# Stepwise substitutions in a nanobody against 3-oxoadipate enol-lactonase 2

Target, 3-oxoadipate enol-lactonase 2 from Moraxella cuniculi (possibly one domain of it): MLEQGLKNIANSAPSRWFGKDFIVHHGAVVARLVDILAHQNTNGYAACCQALAVADVRNKLGNINTPLLSIGGEFDLITPISDAQFIADNIPNAAIATIAASHISNLERPDGFNAIIERFLCTNYY

Starting nanobody, numbered sequentially along the chain: QVQLVESGGGLVQPGGRLRLSCAASGFTSDHYTVQWYRQSPGTERELVAAIFVAYGFTDYGDSVKGRFTISRDNAKTTVYLEMNSLKPEDTATYYCSAVYYRGEYWGRGTQVTVSS

This is the structural model for those sequences.
Amino acid sequence: MLEQGLKNIANSAPSRWFGKDFIVHHGAVVARLVDILAHQNTNGYAACCQALAVADVRNKLGNINTPLLSIGGEFDLITPISDAQFIADNIPNAAIATIAASHISNLERPDGFNAIIERFLCTNYY
Amino acid sequence: QVQLVESGGGLVQPGGRLRLSCAASGFTSDHYTVQWYRQSPGTERELVAAIFVAYGFTDYGDSVKGRFTISRDNAKTTVYLEMNSLKPEDTATYYCSAVYYRGEYWGRGTQVTVSS
């Protein structure tokens, strides 16, 4: 992967990560994430992409016996709710939660994300 | 060094129009938001309009929606505020600001006065 290719990926990524209103009003967060991605090691980024391309753990999900929470963004076009639901359906002690956000929901909806985590922890570990 | 310089303020009659400019220099990226704020004496500062420079995504305060338009030039070095159907309530000092991951930057302001 050429260094210019990673910069182009980084510059376009925010529209896939966040909703329009978040981008307009939180440009500093967006700019920081673009900067971080654009300056990653290109060979390392390509290696992670290759790992994702060949990874498949679907036949191993049933072996997860700890409580698990799958969180899906309602507007996430990268990993849609159906992906989060599939994870929850295939793990014995899993729950699903949804959040009104795109792909990076902890940054886009921090209070809602934290509330979901807190409920899960209180239910399953206290 | 990041600098923001506003221009285009002045005196205008009610119903008139003005175009404010915010010349931005010293940014190393176009991934930032430029905001127009306004403030009248004795009031809190009010967000008027915002634009994410890289994509041209915009938003507006309720009091100006439909009357004001924020835009930028093709080179993405100047942000404009087109103000139409101006009212006496629009009288204020207008400030250009930018929020970038390394800081928040402000211009010195430009006065807009809407009076008969």
């Amino acid at each position: 992967m050429l260094e210019q290719g990673l910069k182009n990926i980084a510059n376009s990524a925010p529209s896939r990560w966040f909703g329009k209103d978040f981008i307009v009003h939180h440009g500093a967060v967006v700019a920081r994430l673009v900067d971080i991605l654009a300056h990653q090691n290109t060979n390392g980024y390509a290696a992670c992409c290759q790992a994702l391309a060949v990874a498949d753990v679907r036949n191993k999900l049933g072996n997860i016996n700890t409580p698990l929470l799958s969180i899906g963004g309602e507007f996430d076009l990268i990993t849609p709710i159906s992906d989060a639901q599939f994870i929850a359906d295939n793990i014995p002690n899993a729950a699903i939660a949804t959040i009104a956000a795109s792909h990076i929901s902890n940054l886009e909806r921090p209070d809602g994300f934290n509330a979901i985590i807190e409920r899960f922890l209180c239910t399953n570990y206290y | 060094q990041v600098q923001l310089v506003e221009s285009g303020g002045g005196l205008v009659q009610p119903g008139g129009r003005l175009r404010l400019s915010c010349a931005a220099s010293g940014f190393t990226s176009d991934h930032y938001t430029v905001q127009w704020y306004r403030q009248s004496p004795g009031t809190e500062r009010e967000l008027v309009a915002a634009i994410f420079v890289a994509y041209g995504f915009t938003d507006y305060g309720d009091s100006v929606k439909g009357r004001f338009t924020i835009s930028r030039d093709n080179a993405k070095t100047t942000v404009y505020l087109e103000m139409n159907s101006l009212k006496p309530e629009d009288t204020a000092t207008y400030y250009c600001s930018a929020v970038y991951y390394r800081g928040e930057y402000w211009g010195r302001g430009t006065q807009v006065t809407v009076s008969s």

All structures and binding effects here were computed, and none was measured.

## Step 1: Positions 55 and 58

Y to W at position 55, with T to H at position 58, was predicted to weaken binding greatly. In the parent sequence, Y55 of CDR2 hydrogen-bonded to the backbone of target N11 and packed against P14 and I23, while binder T58 only grazed target K20 and V24. The variant had no reliable placement. Tryptophan's larger ring, lacking a hydroxyl, may have fitted poorly, but either substitution could have been responsible.

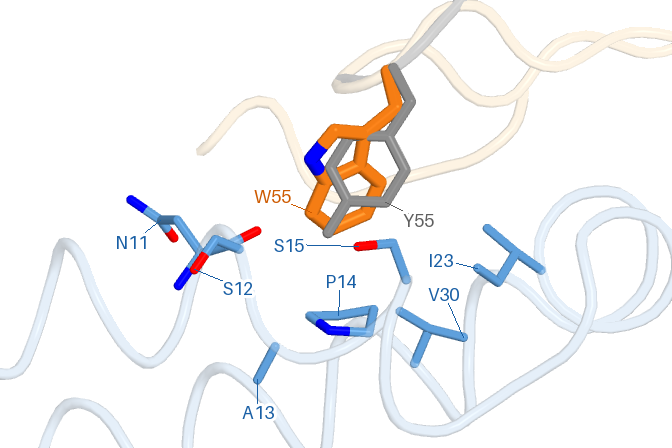
Y to W at position 55, overlaid on the parent's pose, with the old side chain gray, the new one orange and target residues including N11, P14 and I23 blue. Each close-up shows one of several predicted models, with close polar atoms joined by dashes; a bond that most other predictions lack is treated as absent in the text.

## Step 2: Position 101

Y to W at position 101 was predicted to be tolerated, with no clear gain. Y101 of CDR3 had rested on target A31, R32 and D35, and tryptophan kept A31 and R32 but lost D35. This site apparently had room for a larger ring. The parent sequence was retained.

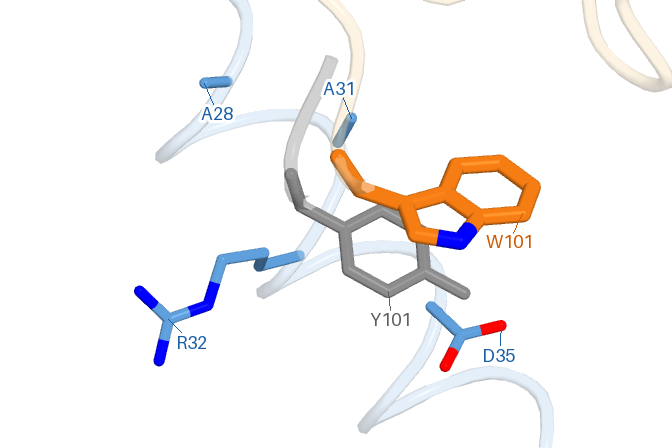
Y to W at position 101, beside target A31, R32 and D35.

## Step 3: Positions 52 and 55

Combining F to L at position 52 with Y to F at position 55 was predicted to be highly damaging. F52 of CDR2 had covered a nonpolar patch formed by target I23, V24, G27 and V30. Leucine offers less surface, and phenylalanine lacks the hydroxyl that presumably linked binder Y55 to target N11. Either loss might explain why no dependable complex emerged.

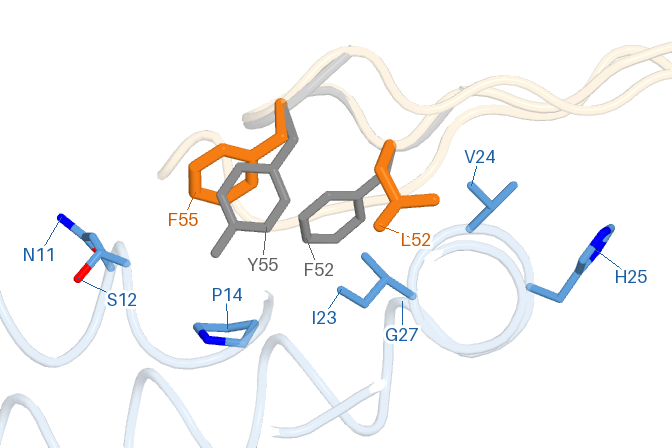
F to L at position 52 and Y to F at position 55, overlaid on the parent's pose near target N11, P14, I23 and V24.

## Step 4: Positions 52 and 57

F to M at position 52 and F to L at position 57 were together predicted to weaken binding severely. Both CDR2 rings had touched target I23, and binder F57 also lay against target K20. The replacements were still hydrophobic, yet the binding mode became uncertain, suggesting that flat aromatic shape mattered at one or both positions.

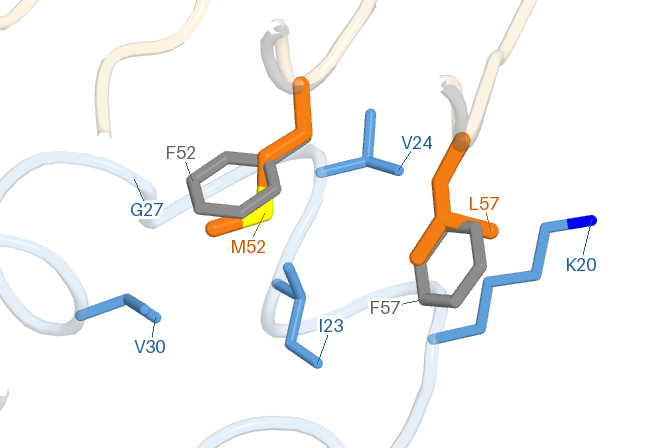
F to M at position 52 and F to L at position 57, overlaid on the parent's pose near target K20, I23 and V24.

## Step 5: Positions 31 and 101

Pairing H to S at position 31 with Y to R at position 101 was predicted to be very damaging. H31 of CDR1 had hydrogen-bonded to the backbone of target N11 and packed against N11, A31 and V34. Serine may have been too short for that role, but the variant could not be placed reliably and the two effects could not be separated.

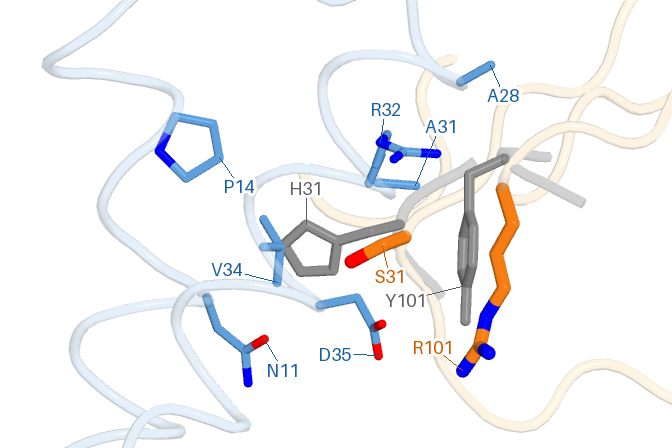
H to S at position 31 and Y to R at position 101, overlaid on the parent's pose near target N11, A31, V34 and D35.

## Step 6: Positions 33 and 57

T to M at position 33, alongside F to S at position 57, was predicted to weaken binding sharply. T33 of CDR1 had hydrogen-bonded to the backbone of target V24, a role that methionine, with no hydroxyl, is ill suited to. Serine also removed the ring lying on target K20 and I23. Either could account for the lack of a credible complex.

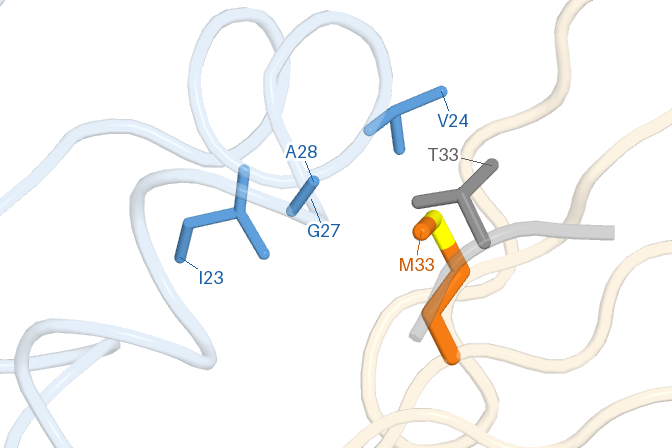
T to M at position 33, beside target I23, V24 and G27.

## Step 7: Position 59

On its own, D to N at position 59 was predicted to be severely damaging. D59 of CDR2 had packed against and hydrogen-bonded to target H25, while sitting near the like-charged target D21. Removing that repulsion might have seemed helpful, but the variant had no convincing placement. The carboxylate was perhaps a better partner for histidine than a neutral amide was.

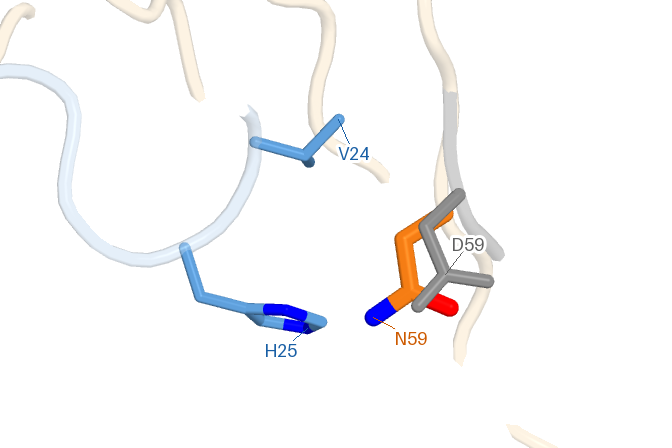
D to N at position 59, beside target V24 and H25.

## Step 8: Positions 55 and 101

Y to V at position 55 plus Y to T at position 101 was predicted to weaken binding greatly. Short, branched side chains replaced the rings that had reached target N11, P14 and I23 in one place and A31, R32 and D35 in the other. The complex was poorly defined, possibly because one or both fell short of the target.

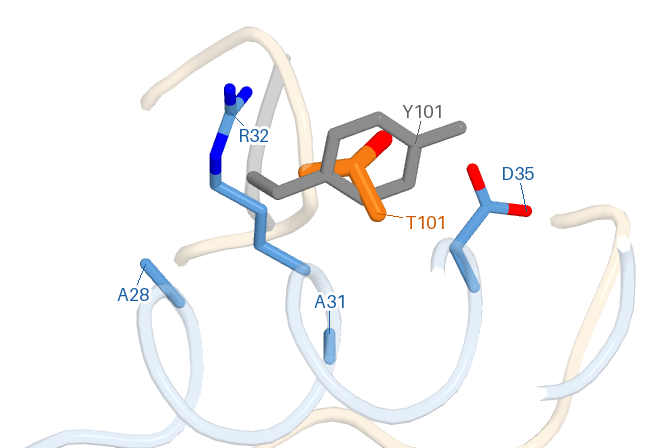
Y to T at position 101, beside target A31, R32 and D35.

## Step 9: Position 55

Y to E at position 55 was predicted to weaken binding, plainly but less drastically than the earlier pairs involving this position. No reliable complex was obtained. Glutamate is polar, but probably could not reproduce tyrosine's combination of a hydrogen bond to target N11 and a ring against P14 and I23.

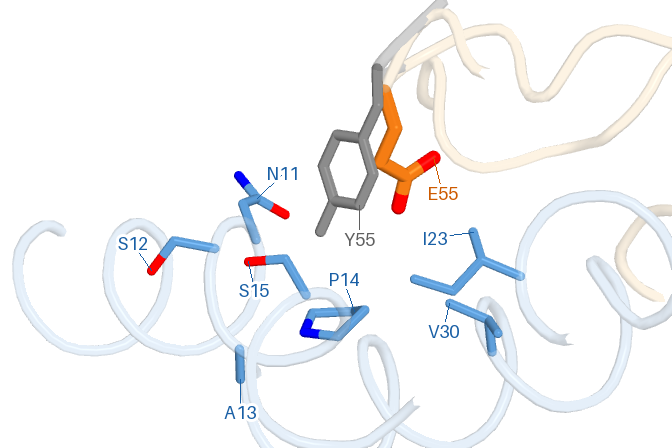
Y to E at position 55, overlaid on the parent's pose near target N11, P14 and I23.

## Step 10: Positions 50 and 101

A to F at position 50 with Y to L at position 101 was predicted to be highly damaging. A50 of CDR2 had only brushed target V24, and a ring there may have crowded the interface. Leucine also removed the aromatic surface facing target A31, R32 and D35. With the placement uncertain, the cause remained open.

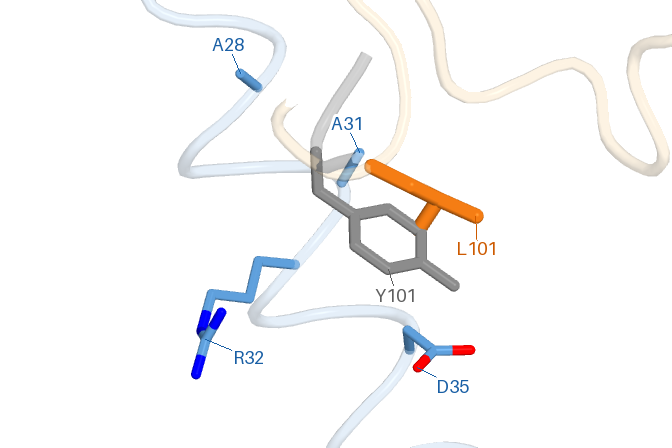
Y to L at position 101, overlaid on the parent's pose near target A31, R32 and D35.

## Step 11: Position 55

Y to G at position 55 was predicted to weaken binding drastically. Glycine left no side chain to meet target N11, P14 or I23 and may have loosened the loop. No trustworthy complex was found, and this lone substitution pointed to Y55 as an anchor of the binder.

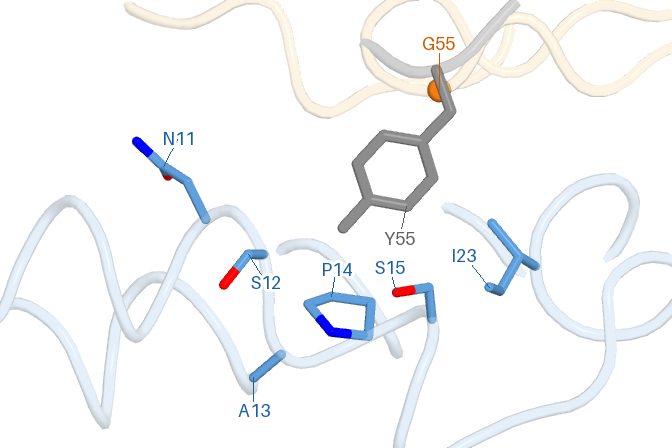
Y to G at position 55, overlaid on the parent's pose near target N11, P14 and I23.

## Step 12: Positions 57 and 100

F to Y at position 57, together with Y to D at position 100, was predicted to strengthen binding. Y57 kept the ring against target K20 and I23 and also reached V24. Position 100 in CDR3 skimmed target A28 both before and after, while binder Y101 lost touch with target D35. The wider packing may have helped, but neither substitution was tested alone. Both entered the parent sequence.

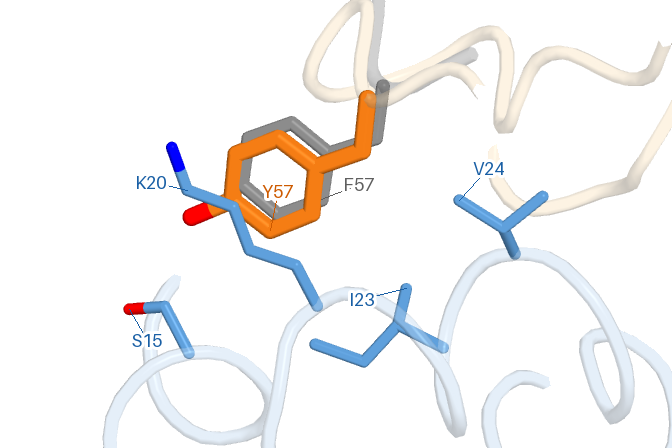
F to Y at position 57, beside target K20, I23 and V24.

## Step 13: Positions 33 and 55

T to I at position 33 and Y to F at position 55 were jointly predicted to be very damaging. In the new parent sequence, T33 bonded to the backbone of target V24, while Y55 bonded to that of target N11 and packed against P14, S15 and I23. Each replacement kept a similar shape but lacked the hydroxyl. The binding mode became unreliable, suggesting that at least one of these bonds mattered.

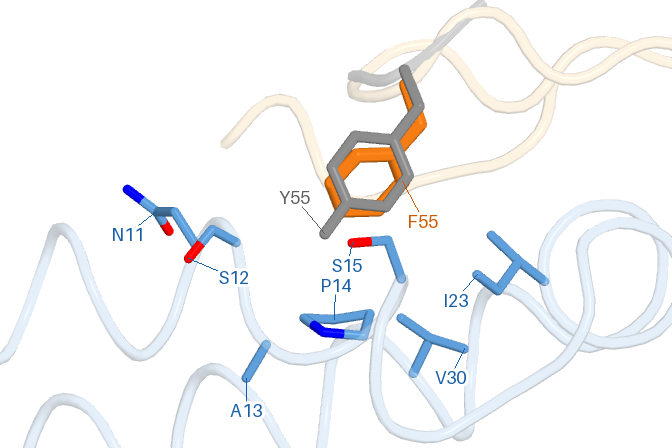
Y to F at position 55, overlaid on the parent's pose near target N11, P14, S15 and I23.

## Step 14: Position 57

Y to L at position 57 was predicted to weaken binding. Leucine still touched target K20 and I23 but no longer reached V24. A broad ring probably covered this surface better, consistent with the leucine and serine variants in steps 4 and 6. Tyrosine stayed.

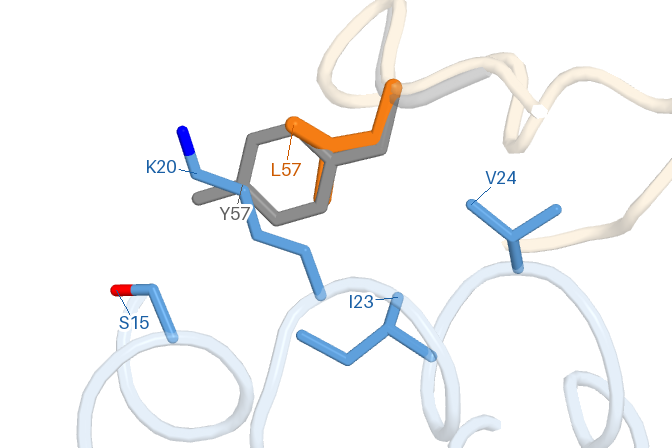
Y to L at position 57, beside target K20, I23 and V24.

## Step 15: Position 52

F to Y at position 52 was predicted to be advantageous. The ring stayed on target I23, G27 and V30, though it lost V24, and binder H31 gained a hydrogen bond to target N11. The new hydroxyl had no evident partner, so the contacts did not fully explain the gain; a small shift in the binder's seating was one possibility. Y52 joined the parent sequence.

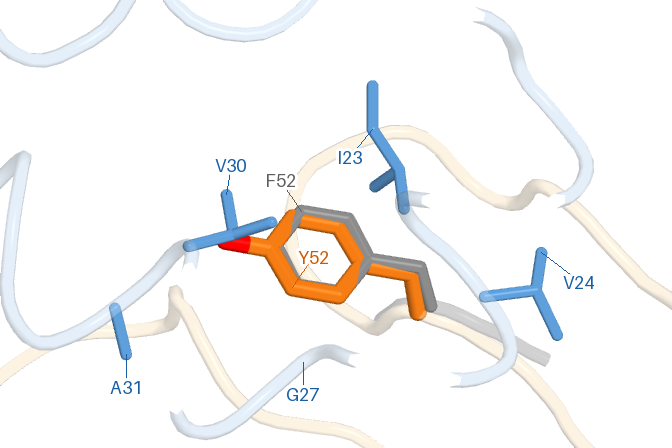
F to Y at position 52, beside target I23, V24, G27 and V30.

## Step 16: Positions 101 and 102

Y to R at position 101, with R to L at position 102, was predicted to strengthen binding. By then Y101 touched only target R32, whereas arginine lay along A31, R32 and D35 and formed a salt bridge with D35. Position 102 of CDR3 made no lasting contact as either residue. The charge pairing was a plausible cause, though not isolated, and suggested that the loss in step 5 owed more to replacing binder H31. Both substitutions were carried forward.

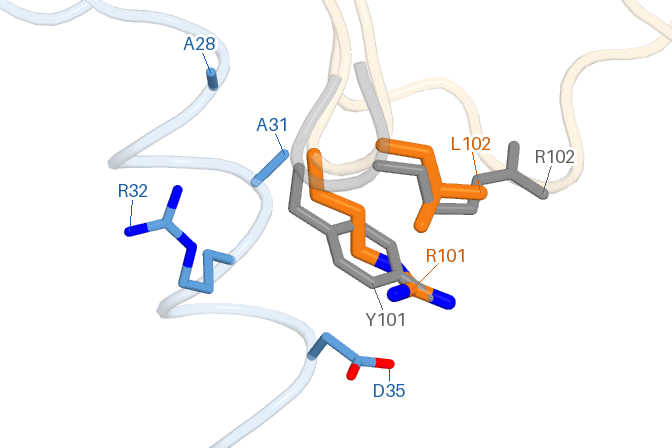
Y to R at position 101 and R to L at position 102, with target A31, R32 and D35.

## Step 17: Positions 59 and 101

D to N at position 59 with R to N at position 101 was predicted to weaken binding greatly. N59 hydrogen-bonded to target D21 as well as H25, while N101 kept target A31 and R32 but lost D35 and the salt bridge. That loss may have contributed, although N59 had already been damaging alone in step 7. The parent sequence stood.

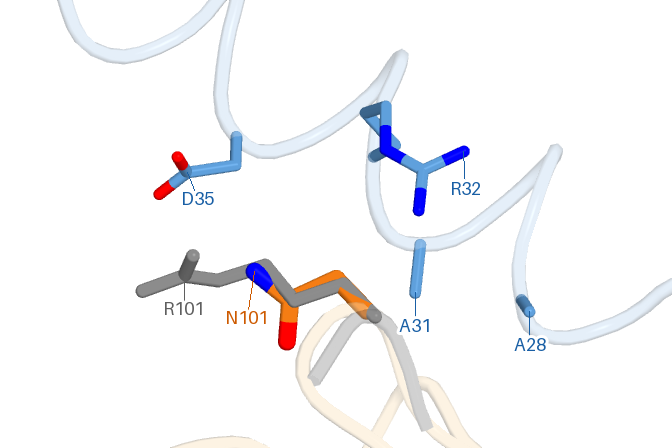
R to N at position 101, beside target A31, R32 and D35.

## What the predictions favor

The best design came from step 16 and carried Y52, Y57, D100, R101 and L102. It was predicted to bind far more strongly than the starting nanobody, with moderate confidence in the modelled interface.

Final sequence: QVQLVESGGGLVQPGGRLRLSCAASGFTSDHYTVQWYRQSPGTERELVAAIYVAYGYTDYGDSVKGRFTISRDNAKTTVYLEMNSLKPEDTATYYCSAVDRLGEYWGRGTQVTVSS

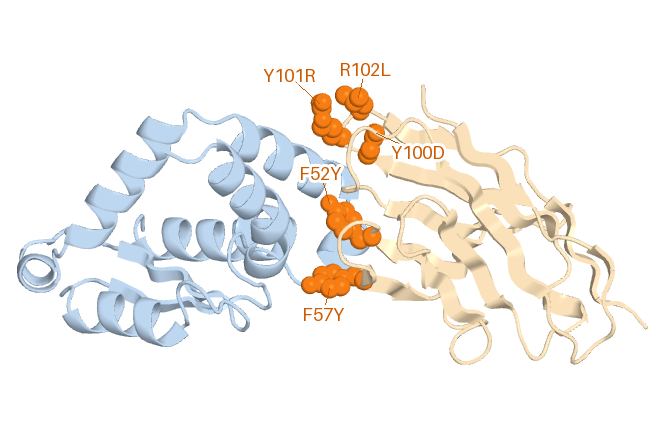
The final complex, with the target pale blue, the binder pale orange and the side chains that differ from the start as orange spheres.

Against this helical surface, the predictions favor aromatic CDR2 side chains around target I23: tyrosine at binder position 52 over target V24, G27 and V30, at position 57 against target K20, and at position 55 against target P14 and S15, with a hydrogen bond to the backbone of N11. Every variant that replaced Y55 fared worse.

Around these rings, they favor keeping the binder's polar partners: H31 for target N11, T33 for the backbone of target V24, and D59 for target H25, despite the nearby D21. In CDR3, where V99 rested on target A28, they favor a long, positive side chain at position 101 that can reach target D35. The evidence for positions 31, 33 and 101 came largely from paired substitutions and is less direct.

The predictions argue against trading the CDR2 rings for small or aliphatic side chains, stripping the hydroxyls at positions 33 and 55, neutralizing D59, or shortening position 101.